A phenylalanine on a helix, flanked by valines and a tyrosine, was the landmark of the site we are going to look at. The target was a ComR tetratricopeptide domain-containing protein from Streptococcus, possibly just one domain of it, and the binder was a nanobody of 122 residues.

The target sequence: MLKPINHQIIEESTNYQHKLVVYVFEAKYYLEVENDKEKVEELYEKAIAFAKMLNDDILVKYLKMEKENDLARF

The starting nanobody: QVQLVESGGGSVQPGGSLRLSCVVSGYTFEVLMVGWFRQVPGKGLEWVSGIVILDGETYYADSVKGRFTISQDNAKNTVYLQMNSLKPEDTAMYYCAALALDEYNPSLRLYWGKGTQVTVSS

Here is the predicted structure of the unmutated complex.
Amino acid sequence: MLKPINHQIIEESTNYQHKLVVYVFEAKYYLEVENDKEKVEELYEKAIAFAKMLNDDILVKYLKMEKENDLARF
Amino acid sequence: QVQLVESGGGSVQPGGSLRLSCVVSGYTFEVLMVGWFRQVPGKGLEWVSGIVILDGETYYADSVKGRFTISQDNAKNTVYLQMNSLKPEDTAMYYCAALALDEYNPSLRLYWGKGTQVTVSS
């Protein structure tokens, strides 16, 4: 793990938008810099979970599409 | 196209201060988060700090917490990194990166600046 954003701080936040944005930021970092498929998948799953908590079905579908596109690069 | 330009790097003595700026420009639909990373030659990138633009929530690596402060001025599309109590180990090329969606790209992407050098030595 290359010293990414501290997940403990993220999990203590009650603002689901913050958690979602941070997870997507980190997923894109691991995609572009580390080329780490497992971390990309893990972080997208967390972002999608928070989008579901927001009851934002359009956002859930968007994130699933982004996840599939990014994972296909491996 | 989204462009990021860092500035404010330079040489200082240990204990000194510098303020880095990251100006985000181009035709952007939305910038969601900006982060600072640093790299010593021959080593990997290290995350330093981040700010979520919508509400200003900030995050720091343990190695800089209490010494560095990230902030934003949305009227200027600029994110700052105030670096105090600088140490020789803070010497690195500093890059900002933005998670953004622009007019011409429907996918979120990270956009990177070219970097600004910080050197802390006596």
């Amino acid at each position: 793990m290359l010293k990414p954003i501290n997940h403990q701080i993220i999990e203590e936040s009650t603002n689901y938008q913050h958690k979602l944005v941070v997870y997507v930021f980190e997923a894109k970092y691991y995609l572009e810099v580390e080329n780490d498929k497992e971390k990309v998948e893990e972080l997208y799953e967390k972002a999608i979970a928070f989008a579901k908590m927001l009851n934002d079905d359009i956002l859930v579908k968007y994130l699933k599409m982004e996840k599939e596109n990014d994972l296909a690069r491996f | 196209q989204v462009q990021l330009v860092e500035s404010g790097g330079g040489s200082v003595q240990p204990g000194g201060s510098l303020r880095l700026s990251c100006v985000v420009s181009g035709y952007t639909f939305e910038v969601l988060m900006v982060g600072w990373f640093r790299q010593v030659p021959g080593k990997g990138l290290e995350w330093v700090s981040g700010i979520v633009i919508l509400d200003g929530e900030t995050y720091y690596a343990d190695s800089v917490k209490g010494r560095f402060t990230i902030s934003q001025d949305n009227a200027k599309n600029t994110v700052y990194l105030q670096m105090n109590s600088l140490k020789p180990e803070d010497t690195a090329m500093y890059y900002c990166a933005a998670l953004a969606l622009d007019e011409y790209n429907p996918s979120l992407r990270l956009y990177w600046g070219k970097g600004t050098q910080v050197t802390v030595s006596s």

Every structure and binding effect here was computed, and none was tested experimentally. Numbering runs sequentially along each chain, without an antibody scheme.

That phenylalanine, the target's Phe25, lay against the binder's Met33, Phe37, Leu99 and Leu110. Of the nanobody's binding loops, CDR2 met the target's His18, while CDR3 reached its Lys28, Tyr62 and Glu66.

## Positions 97 and 99

The first design, alanine 97 to phenylalanine with leucine 99 to phenylalanine, was evaluated for binding, and the prediction was strongly unfavorable. In CDR3, Ala97 had grazed the target's Phe25, and Leu99 had rested against Val24 and Phe25. Afterward, no reliable binding arrangement emerged, perhaps because there was too little room for both rings.

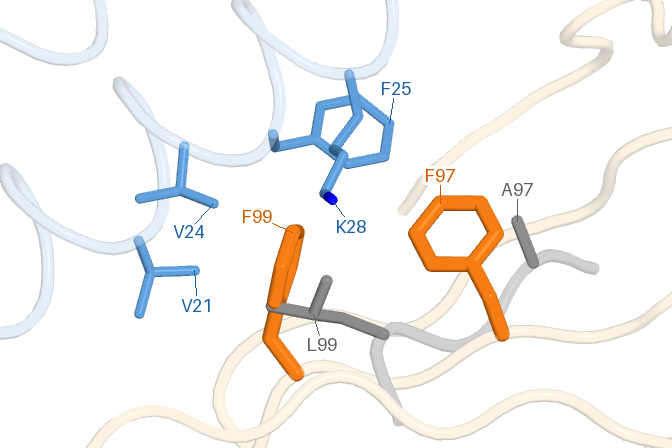
Alanine 97 and leucine 99 to phenylalanine near target Val24 and Phe25, with old side chains gray, new ones orange and target residues blue. In every panel, a dashed line is a polar contact in that particular model; the text counts only contacts that most of the models share.

## Positions 33 and 35

With methionine 33 to valine and glycine 35 to isoleucine, predicted binding fell far below the starting design's. In CDR1, Met33 had covered the target's Val21, Val22 and Phe25, while Gly35 just brushed Phe25. The variant could not be placed with confidence. Shortening one side chain may have left a gap, or enlarging the other may have crowded the ring.

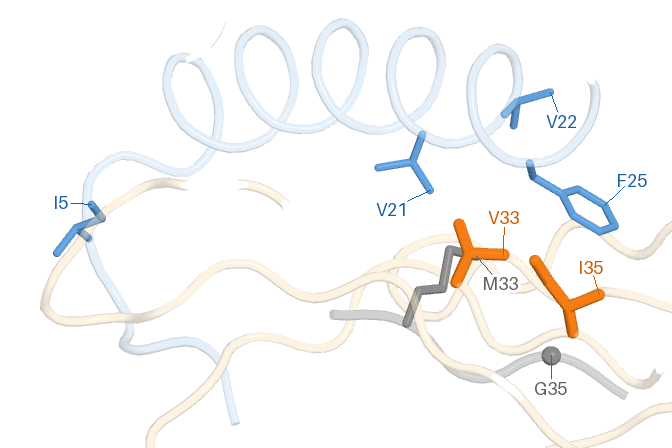
Methionine 33 to valine and glycine 35 to isoleucine, near target Val21, Val22 and Phe25.

## Positions 108 and 110

Leucine 108 to lysine with leucine 110 to histidine was expected to weaken binding greatly. The binder's Leu108 had hydrogen-bonded through its backbone to the target's Lys28 and Tyr62, and Leu110 had nestled against Phe25, Lys28 and Tyr29. No convincing complex remained. Polar replacements plausibly suited this surface poorly, especially a positive charge beside Lys28.

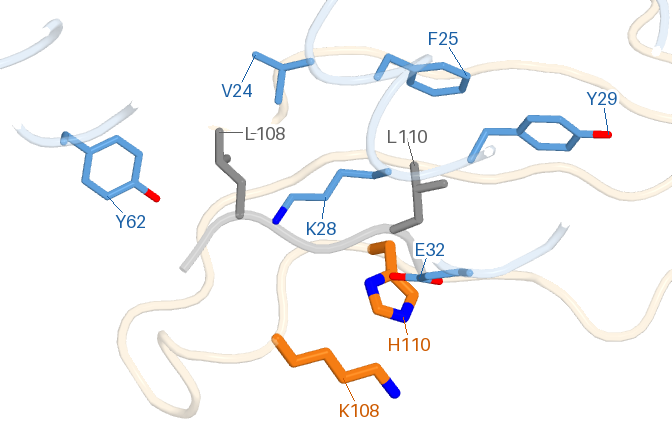
Leucine 108 to lysine and leucine 110 to histidine, overlaid on the earlier pose near target Phe25, Lys28, Tyr29 and Tyr62.

## Position 107

Put simply, serine 107 to arginine made the binder stick more tightly in the prediction. This CDR3 serine had hydrogen-bonded to the target's Glu66. Arginine lay along Glu66 and Asn69 and formed salt bridges with Glu66 and Asp70, apparently outweighing repulsion from the target's nearby Lys28 and Arg73. This became the best design so far.

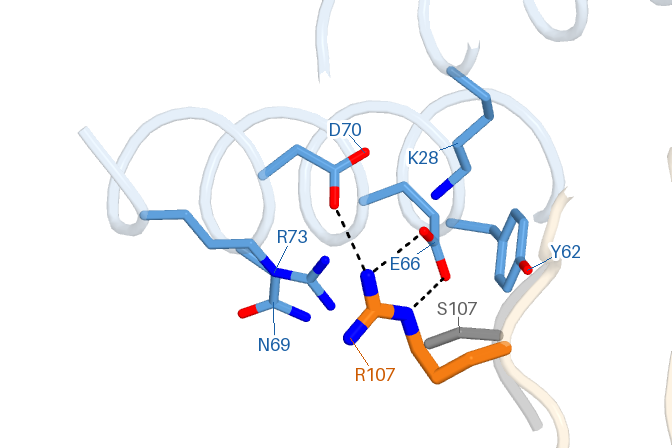
Serine 107 to arginine, among target Lys28, Glu66, Asn69, Asp70 and Arg73.

## Position 108

Leucine 108 to aspartate was assessed on that new background, and the computed verdict was strongly unfavorable. The leucine's backbone had bonded to the target's Lys28; with aspartate, the whole placement became uncertain. Aspartate keeps the same backbone, so the likely trouble was trading a hydrophobic side chain for a negative one near the target's Glu66.

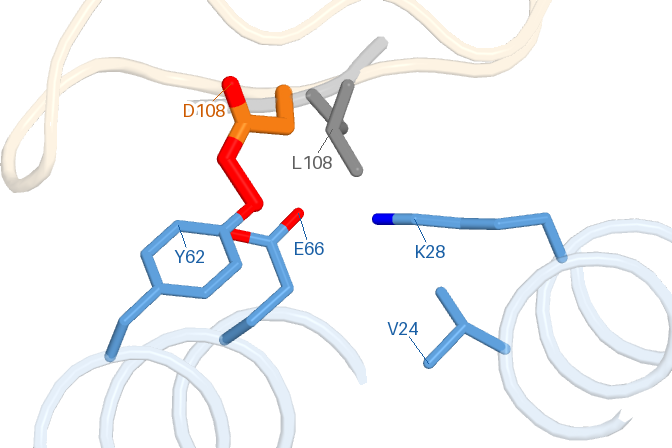
Leucine 108 to aspartate, near target Val24, Lys28, Tyr62 and Glu66.

## Positions 57 and 110

Glutamate 57 to lysine with leucine 110 to tryptophan sent predicted binding sharply down from the best design so far. Glu57, in CDR2, had touched the target's His18, and Leu110 had fitted against Phe25, Lys28 and Tyr29. The variant found no dependable fit. Either the reversed charge or the bulky ring could have been responsible.

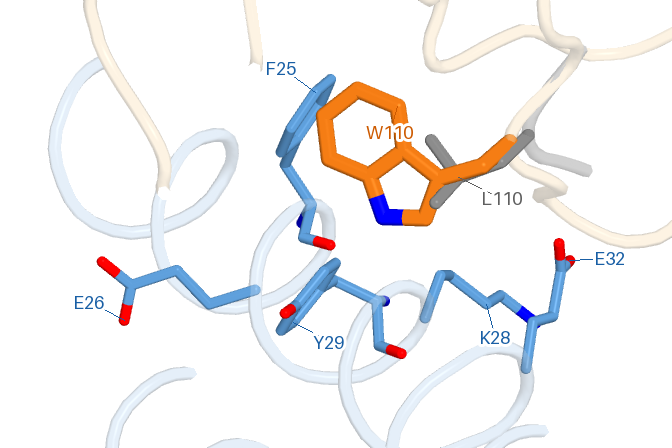
Leucine 110 to tryptophan, overlaid on the earlier pose near target Phe25, Lys28 and Tyr29.

## Positions 98 and 107

Alanine 98 to methionine with arginine 107 to tyrosine was expected to weaken binding. Binder position 98 made no lasting target contact in either form. Tyrosine only skimmed the target's Tyr62 and Glu66, and the salt bridges to Glu66 and Asp70 were gone, which seemed the likelier cause.

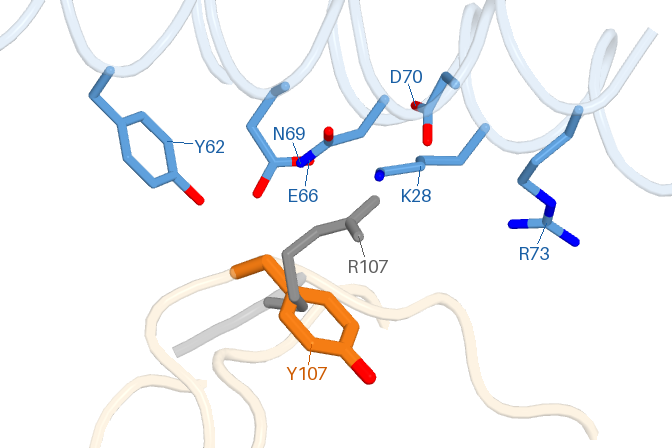
Arginine 107 to tyrosine, near target Tyr62, Glu66 and Asp70.

## Positions 34 and 107

In short, valine 34 to leucine with arginine 107 to isoleucine made the modelled grip much looser. Position 34, in CDR1, scarcely reached the target's Phe25 either way. Isoleucine merely brushed Tyr62 and Glu66, with no charge to offer the acidic patch. A new contact between binder Tyr59 and target Ile9 apparently could not compensate.

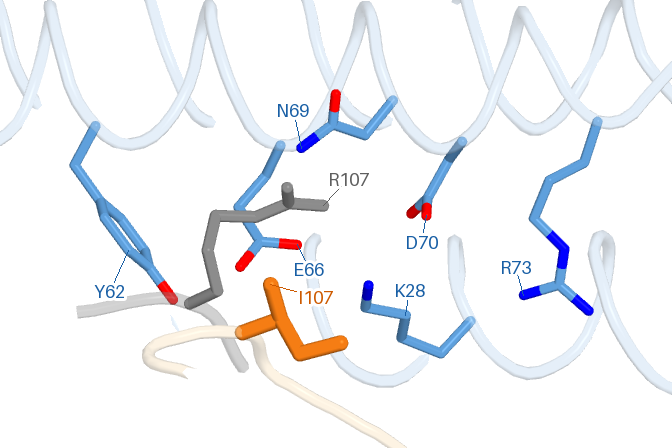
Arginine 107 to isoleucine, near target Tyr62, Glu66 and Asp70.

## Positions 57 and 59

When glutamate 57 to arginine was evaluated with tyrosine 59 to phenylalanine, the prediction was strongly unfavorable. These CDR2 residues had leaned on the target's His18 and Val22, respectively, and the new design had no trustworthy placement. A positive charge at 57 had again accompanied a large loss, but it was never tried alone, and the missing tyrosine hydroxyl might also have mattered.

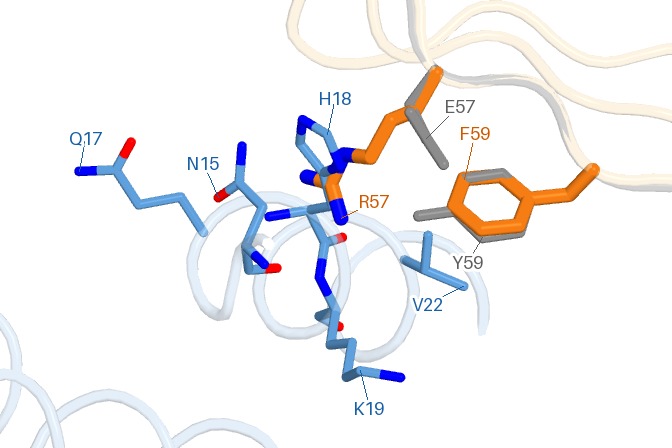
Glutamate 57 to arginine and tyrosine 59 to phenylalanine, overlaid on the earlier pose near target His18 and Val22.

## Positions 99 and 106

With leucine 99 to isoleucine and proline 106 to glycine, computed binding dropped far below the best design so far. Leu99 had sat against the target's Val24 and Phe25, and the Pro106 backbone had bonded to its Tyr62. No credible complex followed. Altered branching might have spoiled the fit, or glycine might have loosened CDR3.

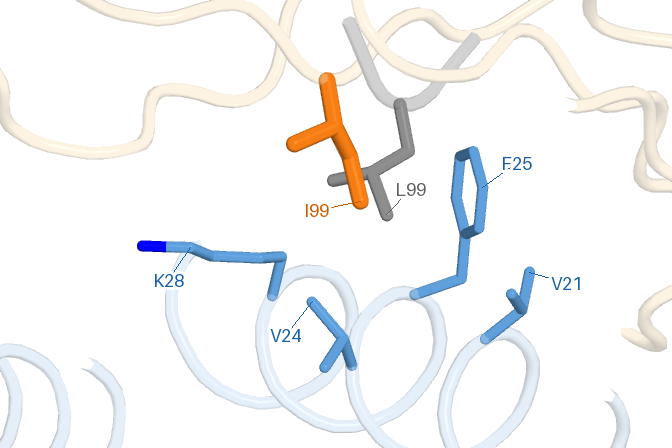
Leucine 99 to isoleucine, near target Val24 and Phe25.

## Positions 52 and 57

Valine 52 to isoleucine with glutamate 57 to proline was expected to improve binding. In CDR2, Val52 had touched the target's Val21, and the longer isoleucine reached His18 as well. Proline lay against His18, as glutamate had. The extra packing offered a plausible explanation, though neither replacement was tested alone. Both were carried forward alongside Arg107.

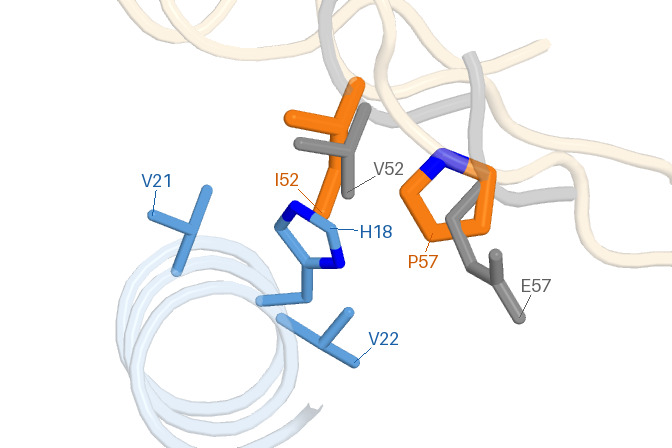
Valine 52 to isoleucine and glutamate 57 to proline, near target His18, Val21 and Val22.

## Position 97

Put plainly, alanine 97 to methionine made the binder hold less tightly in the model. Where alanine had grazed the target's Phe25, methionine pressed on Tyr29. Contacts appeared with the target's Gln8, Ile9 and Glu12, but binder Leu45, Ile52 and Tyr59 lost target Val33, Val21 and Val22, respectively. The added bulk seemed to have shifted the nanobody on the site.

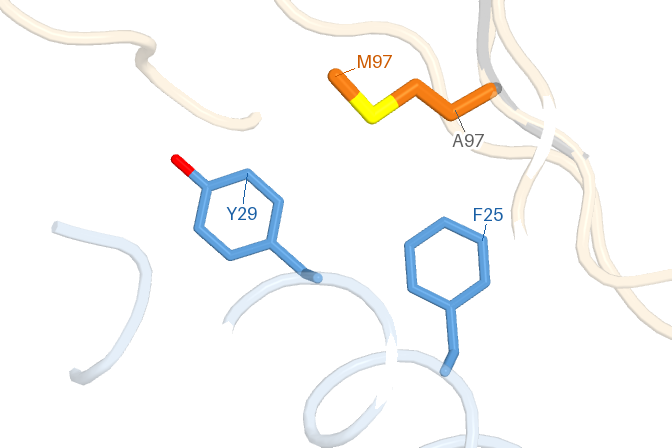
Alanine 97 to methionine near target Phe25 and Tyr29, with the old binder overlaid on the new pose.

## Positions 105 and 106

Asparagine 105 to threonine with proline 106 to phenylalanine was evaluated next, and the prediction was favorable. In CDR3, position 105 had no persistent target contact before or after, and position 106 kept its backbone hydrogen bond to the target's Tyr62. The contacts did not explain the gain. Both replacements joined the best design so far.

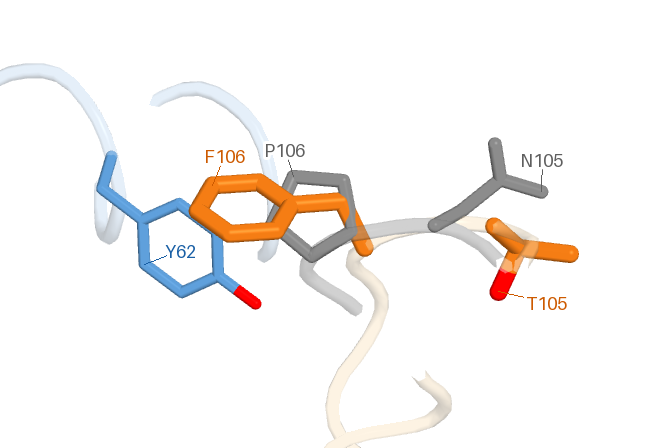
Asparagine 105 to threonine and proline 106 to phenylalanine near target Tyr62, with the old binder overlaid on the new pose.

## Positions 107 and 108

Arginine 107 to asparagine with leucine 108 to asparagine brought predicted binding down from the best design so far. Asn107 hydrogen-bonded to the target's Asn69 and Asp70, Asn108 to its Lys28 and Glu66, and the Leu110 backbone to its Glu32. Yet the arginine's salt bridges and the leucine's hold on target Tyr62 were lost. Neutral hydrogen bonds were apparently a poor exchange.

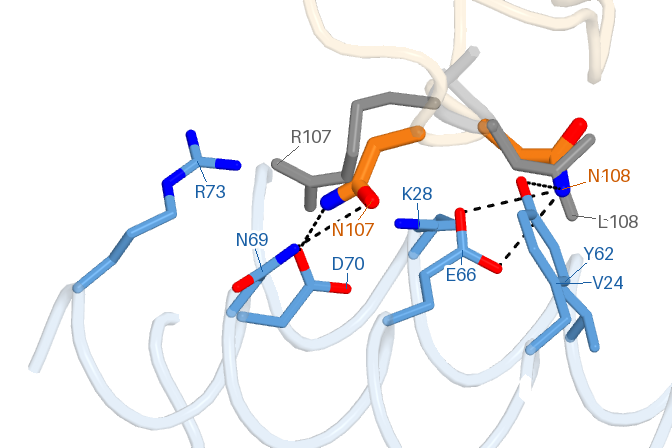
Arginine 107 and leucine 108 to asparagine, near target Lys28, Tyr62, Glu66, Asn69 and Asp70.

## Position 52

Isoleucine 52 to phenylalanine was expected to weaken binding. The ring kept the target's His18 and Val21 and added Ile9, while other binder residues picked up Ile5, Asn6 and Glu12. However, binder Phe37, Leu45 and Tyr59 let go of target Tyr29, Val33 and Val22, respectively. Where isoleucine had fitted, a ring probably tipped the binder toward the target's N-terminal stretch.

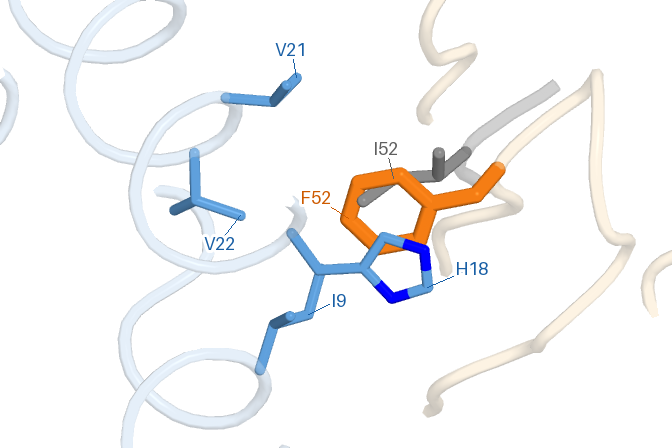
Isoleucine 52 to phenylalanine, near target Ile9, His18 and Val21.

## Position 30

Simply put, glutamate 30 to leucine left the binder predicted to stick about as before. Neither side chain at this CDR1 position consistently met the target, which probably explained why removing a charge mattered so little. The replacement was not kept.

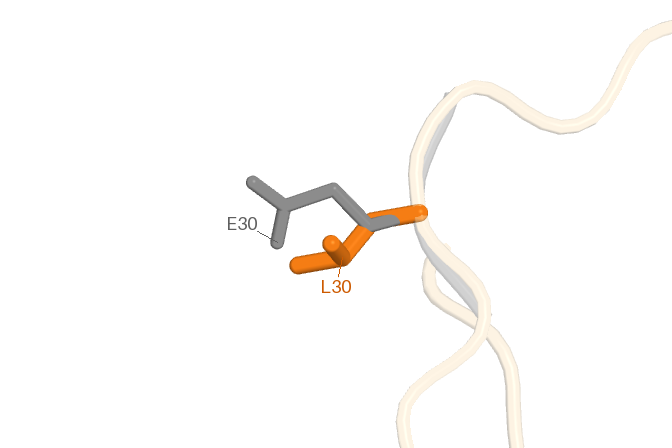
Glutamate 30 to leucine, with no target residue close enough to draw.

## Positions 57 and 104

Proline 57 to glutamate with tyrosine 104 to leucine was assessed, and the computed verdict was neutral. Position 57 still touched the target's His18, binder Asp55 gained packing there, and position 104 in CDR3 remained without a stable contact. This hinted that proline had been dispensable in the earlier CDR2 gain. The best design so far stayed unchanged.

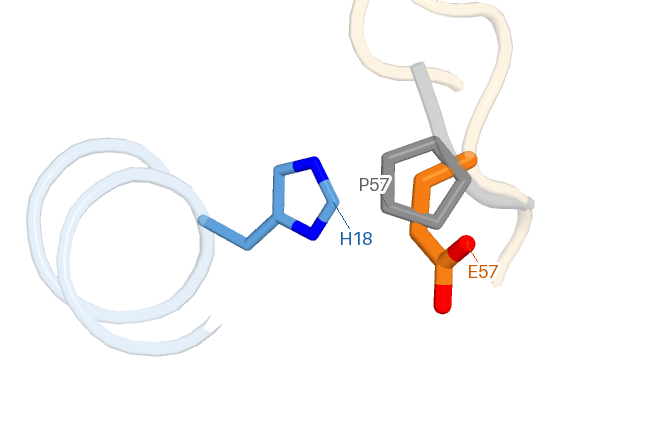
Proline 57 to glutamate beside target His18, with the old binder overlaid on the new pose.

## Positions 52 and 107

With isoleucine 52 to phenylalanine and arginine 107 to histidine, modelled binding was down against the best design so far. Phe52 again reached the target's Ile9, and the same contacts with Tyr29, Val33 and Val22 disappeared. Histidine touched and hydrogen-bonded to the target's Glu66 but formed no salt bridges. Both replacements may have contributed.

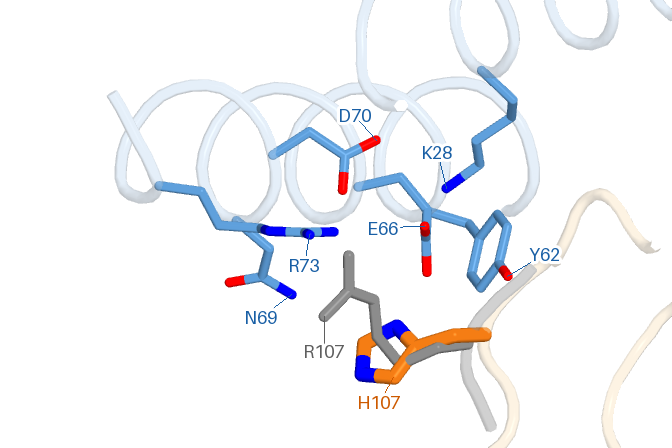
Arginine 107 to histidine, near target Glu66, Asn69 and Asp70.

## Positions 106 and 108

Phenylalanine 106 to leucine with leucine 108 to isoleucine was expected to leave binding about as it was. Position 106 kept its backbone bond to the target's Tyr62. Ile108 still lay against Tyr62, although its backbone now bonded to Lys28 and Glu66 instead of Lys28 and Tyr62. It also packed against Lys28, as did the binder's Leu99. These hydrophobic substitutes seemed tolerable, but neither was kept.

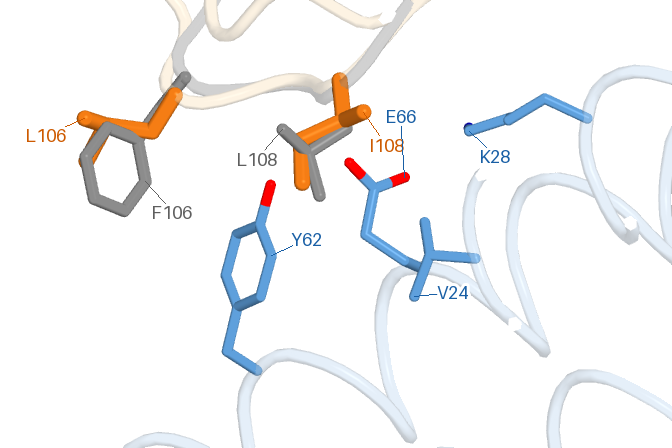
Phenylalanine 106 to leucine and leucine 108 to isoleucine, near target Lys28, Tyr62 and Glu66.

## What the predictions favored

The best design overall combined valine 52 to isoleucine, glutamate 57 to proline, asparagine 105 to threonine, proline 106 to phenylalanine and serine 107 to arginine. It was predicted to bind far better than the start, with a confidently modelled interface.

Its sequence: QVQLVESGGGSVQPGGSLRLSCVVSGYTFEVLMVGWFRQVPGKGLEWVSGIIILDGPTYYADSVKGRFTISQDNAKNTVYLQMNSLKPEDTAMYYCAALALDEYTFRLRLYWGKGTQVTVSS

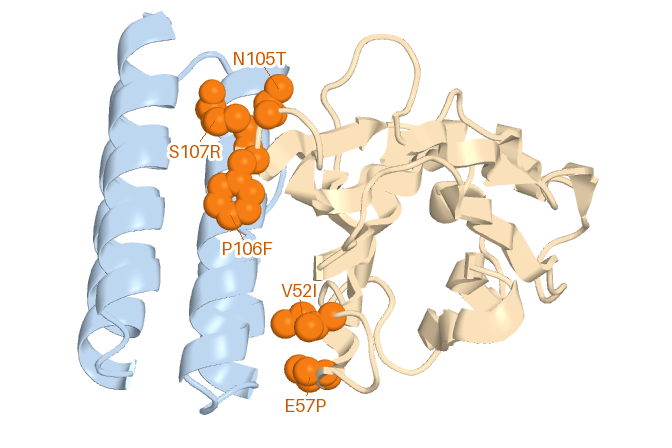
The whole final complex, with the target pale blue, the binder pale orange and the side chains that differ from the start as orange spheres.

So what did this target want from a binder? At the center, the predictions favored a close hydrophobic fit around its Phe25, supplied by the binder's Met33, Phe37, Leu99 and Leu110, with a small residue at 97. Framework residues Leu45 and Trp112 extended that surface to the target's Val33. Every design that altered 33, 35, 99 or 110 fared far worse, although those replacements always came in pairs.

At the edges, they favored arginine at binder position 107, long and positive enough to pair with the target's Glu66 and Asp70. Hydrophobic residues suited 106 and 108, whose backbones bonded to the target's Tyr62 and Lys28, and a medium aliphatic side chain suited 52, against its His18 and Val21.

The predictions argued against aspartate at 108, a ring at 52, bulk at 97 and giving up the arginine, and more tentatively against a positive charge at 57. New contacts at the rim did not pay when they came at the cost of the packing along the target's Phe25 helix.